User: The target is a putative ester cyclase from Hansschlegelia: MTRDELEALYRRYIACLNERRLDEAESFYWDELLYNGERMSRAEWRARAIEDSFAAMPDLQWSVEKLVIEEDFVAARLRDTATLTREWQGLRPTGRRAAFGENVFYRFRDGRIDEVWSIADVVALASPDPA

The starting nanobody, numbered sequentially along the chain, is: EVQLVESGGGLVQPGGSLRLSCAASGYTSGISRMGWYRQAPGKGREFVAAISYSGYTEYADSVKGRFTISRDNSKNTVYLQMNSLRAEDTAVYYCAAKEGFFGYIEYWGQGTQVTVSS

In silico complex, binder last:
Amino acid sequence: MTRDELEALYRRYIACLNERRLDEAESFYWDELLYNGERMSRAEWRARAIEDSFAAMPDLQWSVEKLVIEEDFVAARLRDTATLTREWQGLRPTGRRAAFGENVFYRFRDGRIDEVWSIADVVALASPDPA
Amino acid sequence: EVQLVESGGGLVQPGGSLRLSCAASGYTSGISRMGWYRQAPGKGREFVAAISYSGYTEYADSVKGRFTISRDNSKNTVYLQMNSLRAEDTAVYYCAAKEGFFGYIEYWGQGTQVTVSS
């Protein structure tokens, strides 16, 4: 797969997420993947990573700020915007729309993702510690 | 706030068995990876075993074939079946767990003592 083909594929994946076309979005993954070193099924990733995030942050959107593509790797710098509407992942909501950075590396195999490394600066979603 | 409560430690003879349990409570996003670490006196903490939400397991080489990790997702409880125990397995065993799919926060239990001696 050429660099340009992989970039177009990745941007389509992000569009699927932003438009909530989740059946299409999950098709970018093999049936099993590694996520930050943890092995899981694609179904677990969809339910617990994606759908749970949309439930907590119905307005979640991703923008691609930078891409680096080398062979079968895509490294993306993303700008995420969201309003956290309930306690989620140990974070207490502010109720305000926030913007935060996310850095993600994806490994593709035969045109589909089988490994992801992700870090997101989610502190922007959280209220300050109670005094 | 997530709390982890270990149980099942104790004194056992070499070749014996123990079953450790660790129950998570106080979570809001469910518990993803759960596992066990141990620390003998004067030594660093070392990895023993871990299990993903989907049931994929990982073991330290020193315990493979003797220890079995399992979990009950309905109770967010992890178990460690320890068979063929040896003196070198003597340690405080700590439960560790990550809250939520992304695992931004990892929590630790207070530990349970396992002593293997004759």

Model: All structures and binding outcomes here are computed, not measured.

User: What does S54P+Y104T do in the first trial?

Model: Predicted affinity decreases. Originally, the binder's Ser54 in CDR2 hydrogen-bonds to target Glu44, and Tyr104 in CDR3 rests against target Gln89 and Val122. Proline lacks the hydroxyl and threonine the ring, so either could matter, but the variant cannot be placed reliably. The starting design remains the reference.

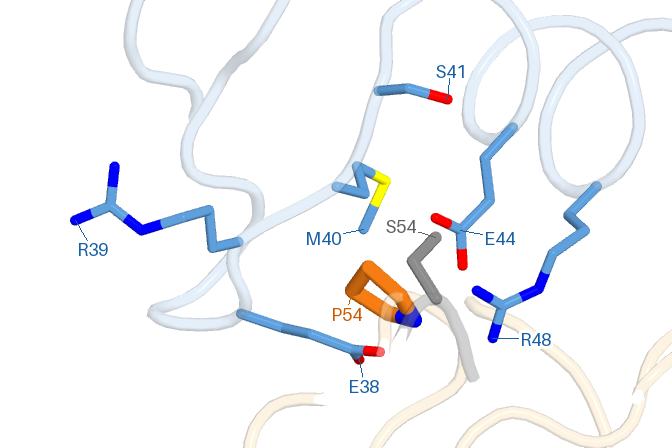
S54P near target Glu44 and Arg48, with the old side chain gray, the new one orange and target residues blue. Only one of the repeated predictions is pictured each time, with dashes for its possible hydrogen bonds; the text follows the consensus of the predictions, so the two can differ.

User: What about F101K in CDR3?

Model: It is predicted to impair binding. The binder's Phe101 nestles among target Tyr35, Met40, Trp45, Arg48 and Ala49, with a backbone hydrogen bond to Gln89. Lysine yields no dependable pose, and its charge probably suits this largely nonpolar pocket poorly.

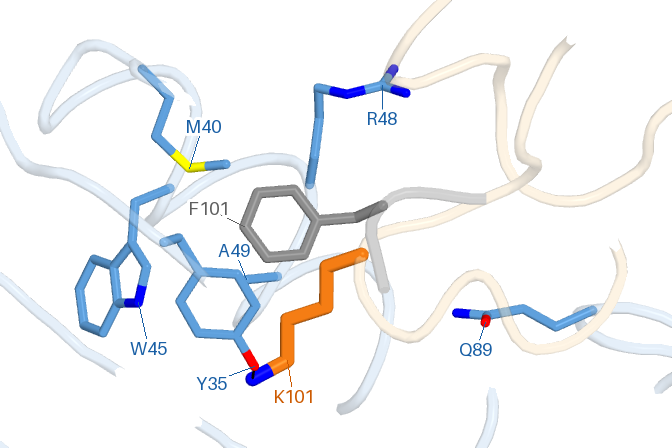
F101K among target Tyr35, Met40, Trp45, Arg48 and Ala49.

User: And G100I+G103T, in the same loop?

Model: Predicted binding is improved, and this becomes the reference. Both glycines only graze target Gln89. In a shifted pose, binder Ile100 lies against target Tyr35 and Glu38 and bonds through its backbone to Asn36, while Thr103 brushes target Asn36, Gln89 and Val122. Added contact and a stiffer loop may both help, though neither edit is tested alone.

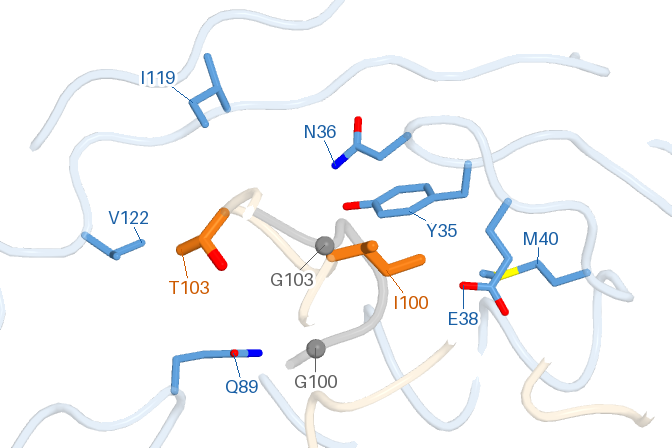
G100I+G103T near target Tyr35, Asn36, Glu38 and Gln89, with the old binder laid onto the new pose.

User: How does S52Y+F101Y compare?

Model: Predicted affinity decreases sharply, leaving no trustworthy pose. In the reference, binder Ser52 in CDR2 skims target Glu38 and Arg39, and Phe101 occupies its pocket. A bulky ring at 52 or a buried hydroxyl at 101 could each be responsible.

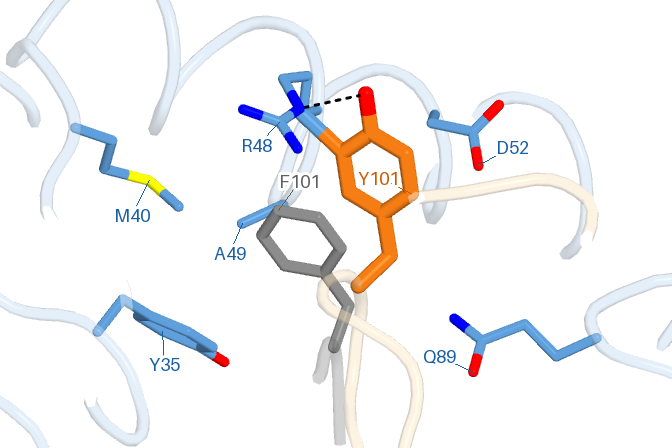
F101Y beside target Tyr35, Met40, Arg48 and Ala49.

User: What happens with R33V+I100D?

Model: Predicted binding is greatly reduced, and the binder's placement is uncertain. Its Arg33 in CDR1 lightly contacts target Glu38, which Ile100 also touches. Removing a positive charge and adding a negative one beside that glutamate is plausibly unfavorable.

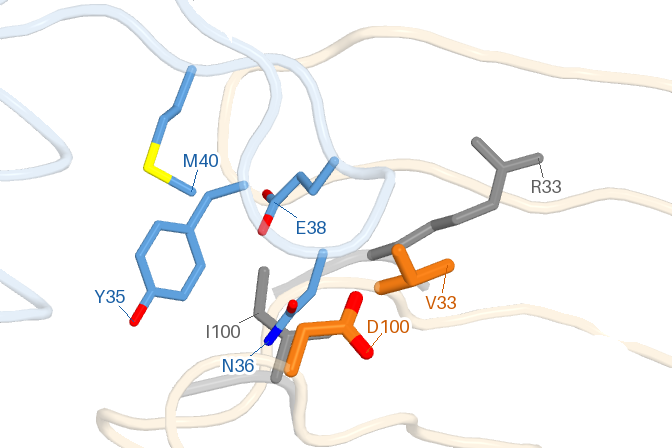
R33V+I100D near target Tyr35, Asn36 and Glu38.

User: And S54G+I100P?

Model: The pair is predicted to impair binding. Binder position 54 only grazes target Glu44, as serine or glycine. Pro100 retains the backbone bond to target Asn36 but gives up isoleucine's contact with Tyr35 and Glu38, a possible cause of the decline.

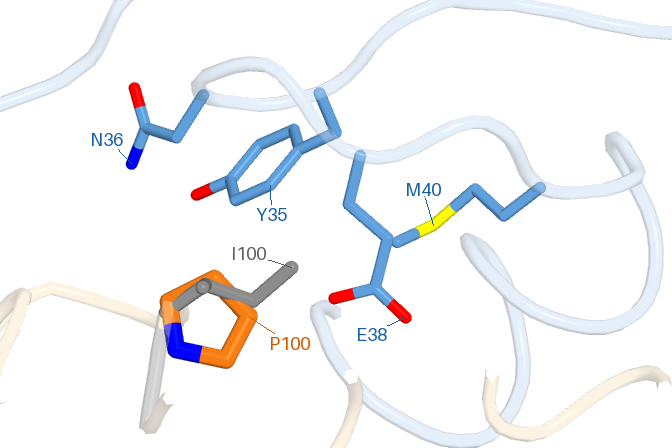
I100P beside target Tyr35, Asn36 and Glu38.

User: What does Y56R do in CDR2?

Model: Predicted affinity increases, so the edit joins the reference. Binder Tyr56 hydrogen-bonds to target Glu32 and leans on Arg39. Arginine keeps the Arg39 contact and forms a salt bridge with Glu32, which seems to outweigh having like charges close together. Binder Thr103 also gains a backbone bond to target Asn36.

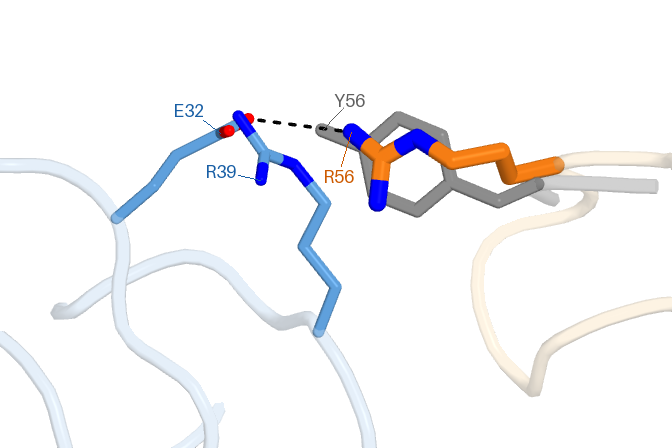
Y56R with target Glu32 and Arg39.

User: How about S32N+I100S?

Model: Predicted binding falls steeply. In CDR1, binder Asn32 keeps serine's contact with target Glu38 and adds a hydrogen bond to Glu44. Ser100 preserves isoleucine's contacts with target Asn36 and Glu38. The cost may lie elsewhere: the binder loses its Arg56 salt bridge, Tyr53's contact with target Glu44 and Phe101's backbone bond to target Gln89.

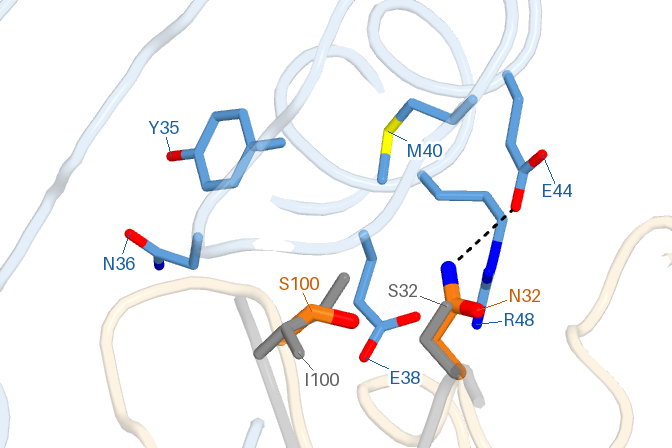
S32N+I100S near target Asn36, Glu38 and Glu44.

User: What about T103P?

Model: It is predicted to impair binding severely. Binder Thr103 makes a backbone hydrogen bond to target Asn36, whereas proline, which has no amide hydrogen, merely sits against Asn36 and Trp117. Binder Phe101 also trades target Tyr35 and Met40 for Trp88 and Gln89, suggesting that the rigid ring distorts CDR3.

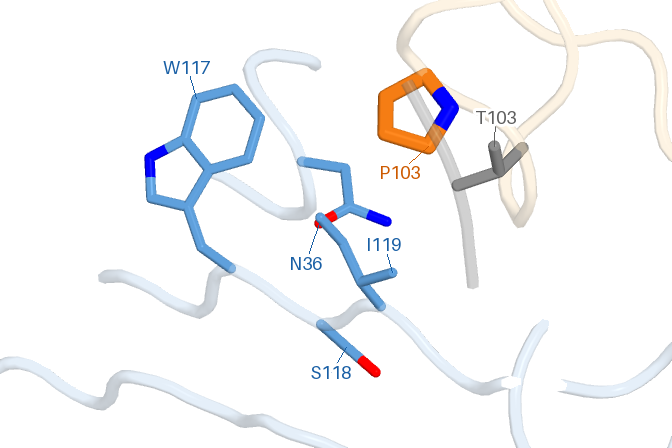
T103P beside target Asn36 and Trp117.

User: And F101M?

Model: Predicted affinity decreases. Binder Met101 still reaches target Tyr35, Arg48 and Ala49, but loses phenylalanine's Met40 contact and backbone bond to Gln89. Hydrophobicity alone appears insufficient here, and the flat ring probably fills the pocket better.

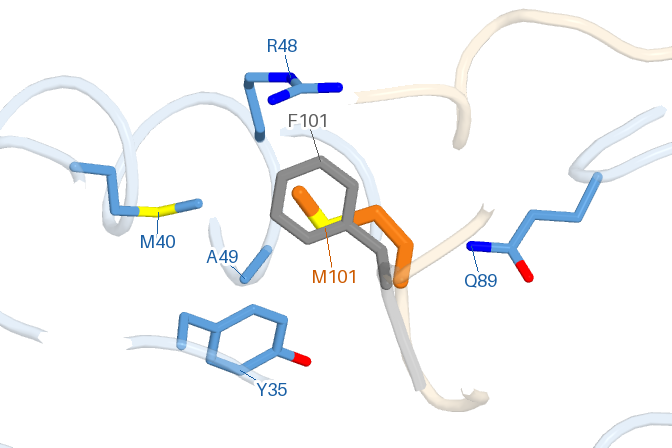
F101M among target Tyr35, Met40, Arg48, Ala49 and Gln89.

User: What comes of Y53Q+I100W?

Model: Predicted binding is much reduced, with no credible pose to inspect. In the reference, binder Tyr53 in CDR2 lies along target Glu44 and Arg48, and Ile100 meets Asn36 and Glu38. Glutamine removes an aromatic face and tryptophan may be too large, but their effects cannot be separated.

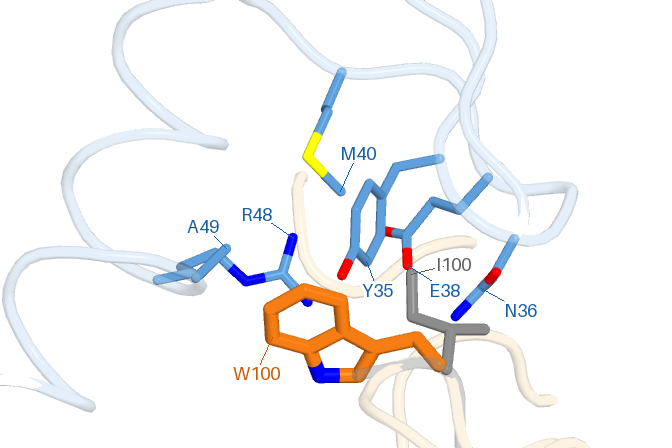
I100W near target Tyr35, Asn36, Glu38 and Met40.

User: And Y53M alone?

Model: Predicted affinity decreases substantially. Binder Met53 keeps tyrosine's contact with target Arg48 but not with Glu44, and binder Ile31 loses its backbone bond to Arg48. The broad ring may be what spans these helix residues and steadies neighboring CDR1.

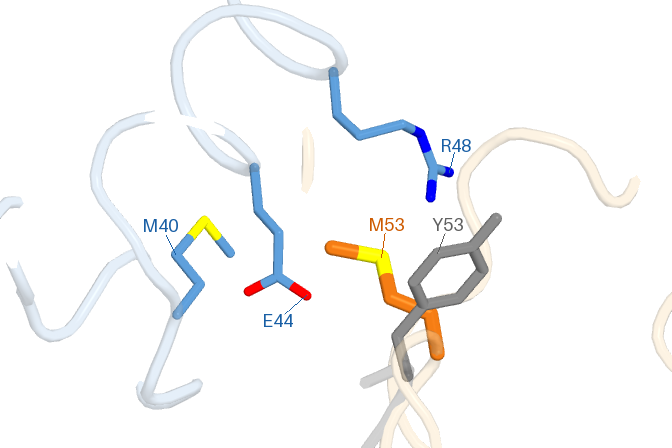
Y53M beside target Glu44 and Arg48.

User: What does Y27F+E99F do?

Model: The pair is predicted to improve binding and becomes the reference. In CDR1, binder Tyr27 touches target Trp88, Gln89 and Gly90 and hydrogen-bonds to the Gln89 backbone; phenylalanine keeps only Gly90. In CDR3, Glu99 has no stable partner, whereas Phe99 rests on target Gln89. Binder Thr28 gains contact with target Arg86 and hydrogen bonds to Glu87, although backbone bonds to target Arg48 and Asn36 disappear. A better fit along the target's 86–90 loop may explain the gain, which belongs to the edits jointly.

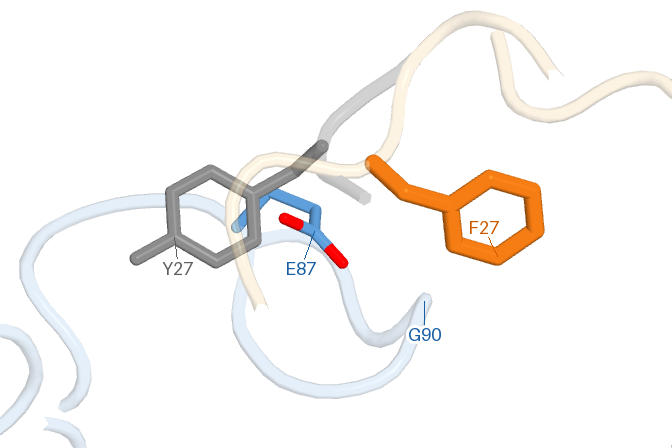
Y27F near target Glu87 and Gly90, with the old binder laid onto the new pose.

User: How does F99K+T103I fare?

Model: Predicted binding drops heavily. Binder Lys99 only skims target Gln89 and Gly90, where phenylalanine sits firmly on Gln89. Ile103 keeps threonine's contact with target Val122 and adds Gln89. Binder Thr28 lets go of target Arg86 and Glu87, so a loosened grip on that loop is a possible cause.

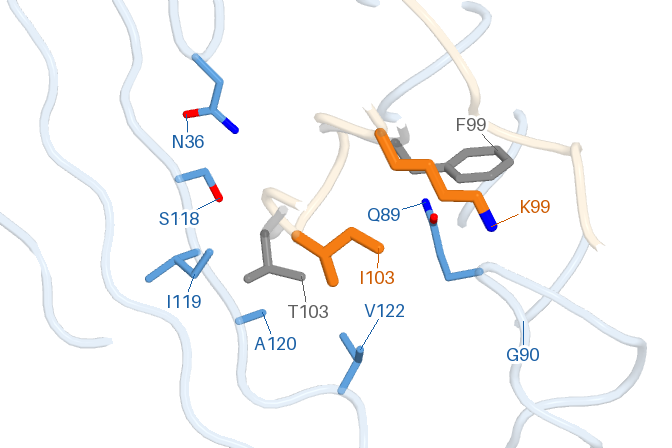
F99K+T103I near target Gln89, Gly90 and Val122.

User: And R56W+F102Q?

Model: Predicted affinity decreases greatly. Binder position 56 contacts target Arg39 with either side chain. In the reference, CDR3's Phe102 is enclosed by target Leu60, Trp62, Trp88, Glu102 and Ala120, with backbone bonds to Tyr35, Ser118, Ile119 and Ala120. Gln102 has just a hydrogen bond to the target's Gln89 backbone, and the pose shifts. Vacating that pocket is the likeliest cause, though the edit at 56 may contribute.

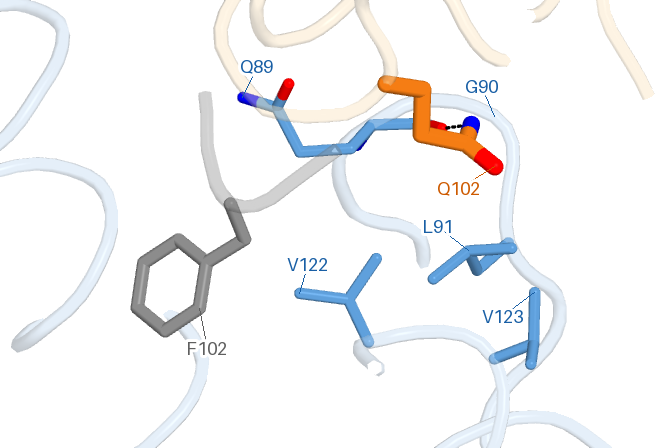
F102Q near target Gln89, Gly90, Leu91 and Val122, with the old binder laid onto the new pose.

User: Which design is best overall?

Model: The reference carrying Y27F+Y56R+E99F+G100I+G103T, with a confidently modelled interface and much better predicted binding than the start: EVQLVESGGGLVQPGGSLRLSCAASGFTSGISRMGWYRQAPGKGREFVAAISYSGRTEYADSVKGRFTISRDNSKNTVYLQMNSLRAEDTAVYYCAAKFIFFTYIEYWGQGTQVTVSS

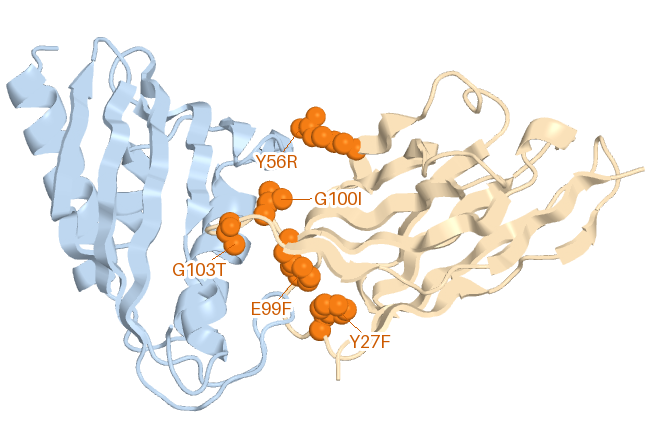
The final complex, with the target pale blue, the binder pale orange and side chains that differ from the start as orange spheres.

User: What does this target want from a binder?

Model: The predictions favor two phenylalanines in CDR3: binder Phe101 against target Tyr35, Met40, Arg48 and Ala49, and Phe102 in the pocket lined by Leu60, Trp62 and Trp88. Around them, they favor binder Ile100 by target Tyr35 and Glu38, Thr103 by Val122 and Phe99 on Gln89, although these three enter only in paired edits.

Outside CDR3, binder Phe27, Thr28 and Ser29 hold the target's 86–90 loop through close contact and hydrogen bonds. The predictions prefer aromatic Tyr53 against target Arg48, and arginine over tyrosine at binder 56, though its salt bridge to target Glu32 is absent from the final model. There, binder Arg33 pairs with target Glu38.

The clearest things to avoid in the binder are lysine or methionine at 101, methionine at 53 and proline at 103. On paired evidence only, the predictions also disfavor lysine at 99, glutamine at 102, and aspartate, proline, serine or tryptophan at 100.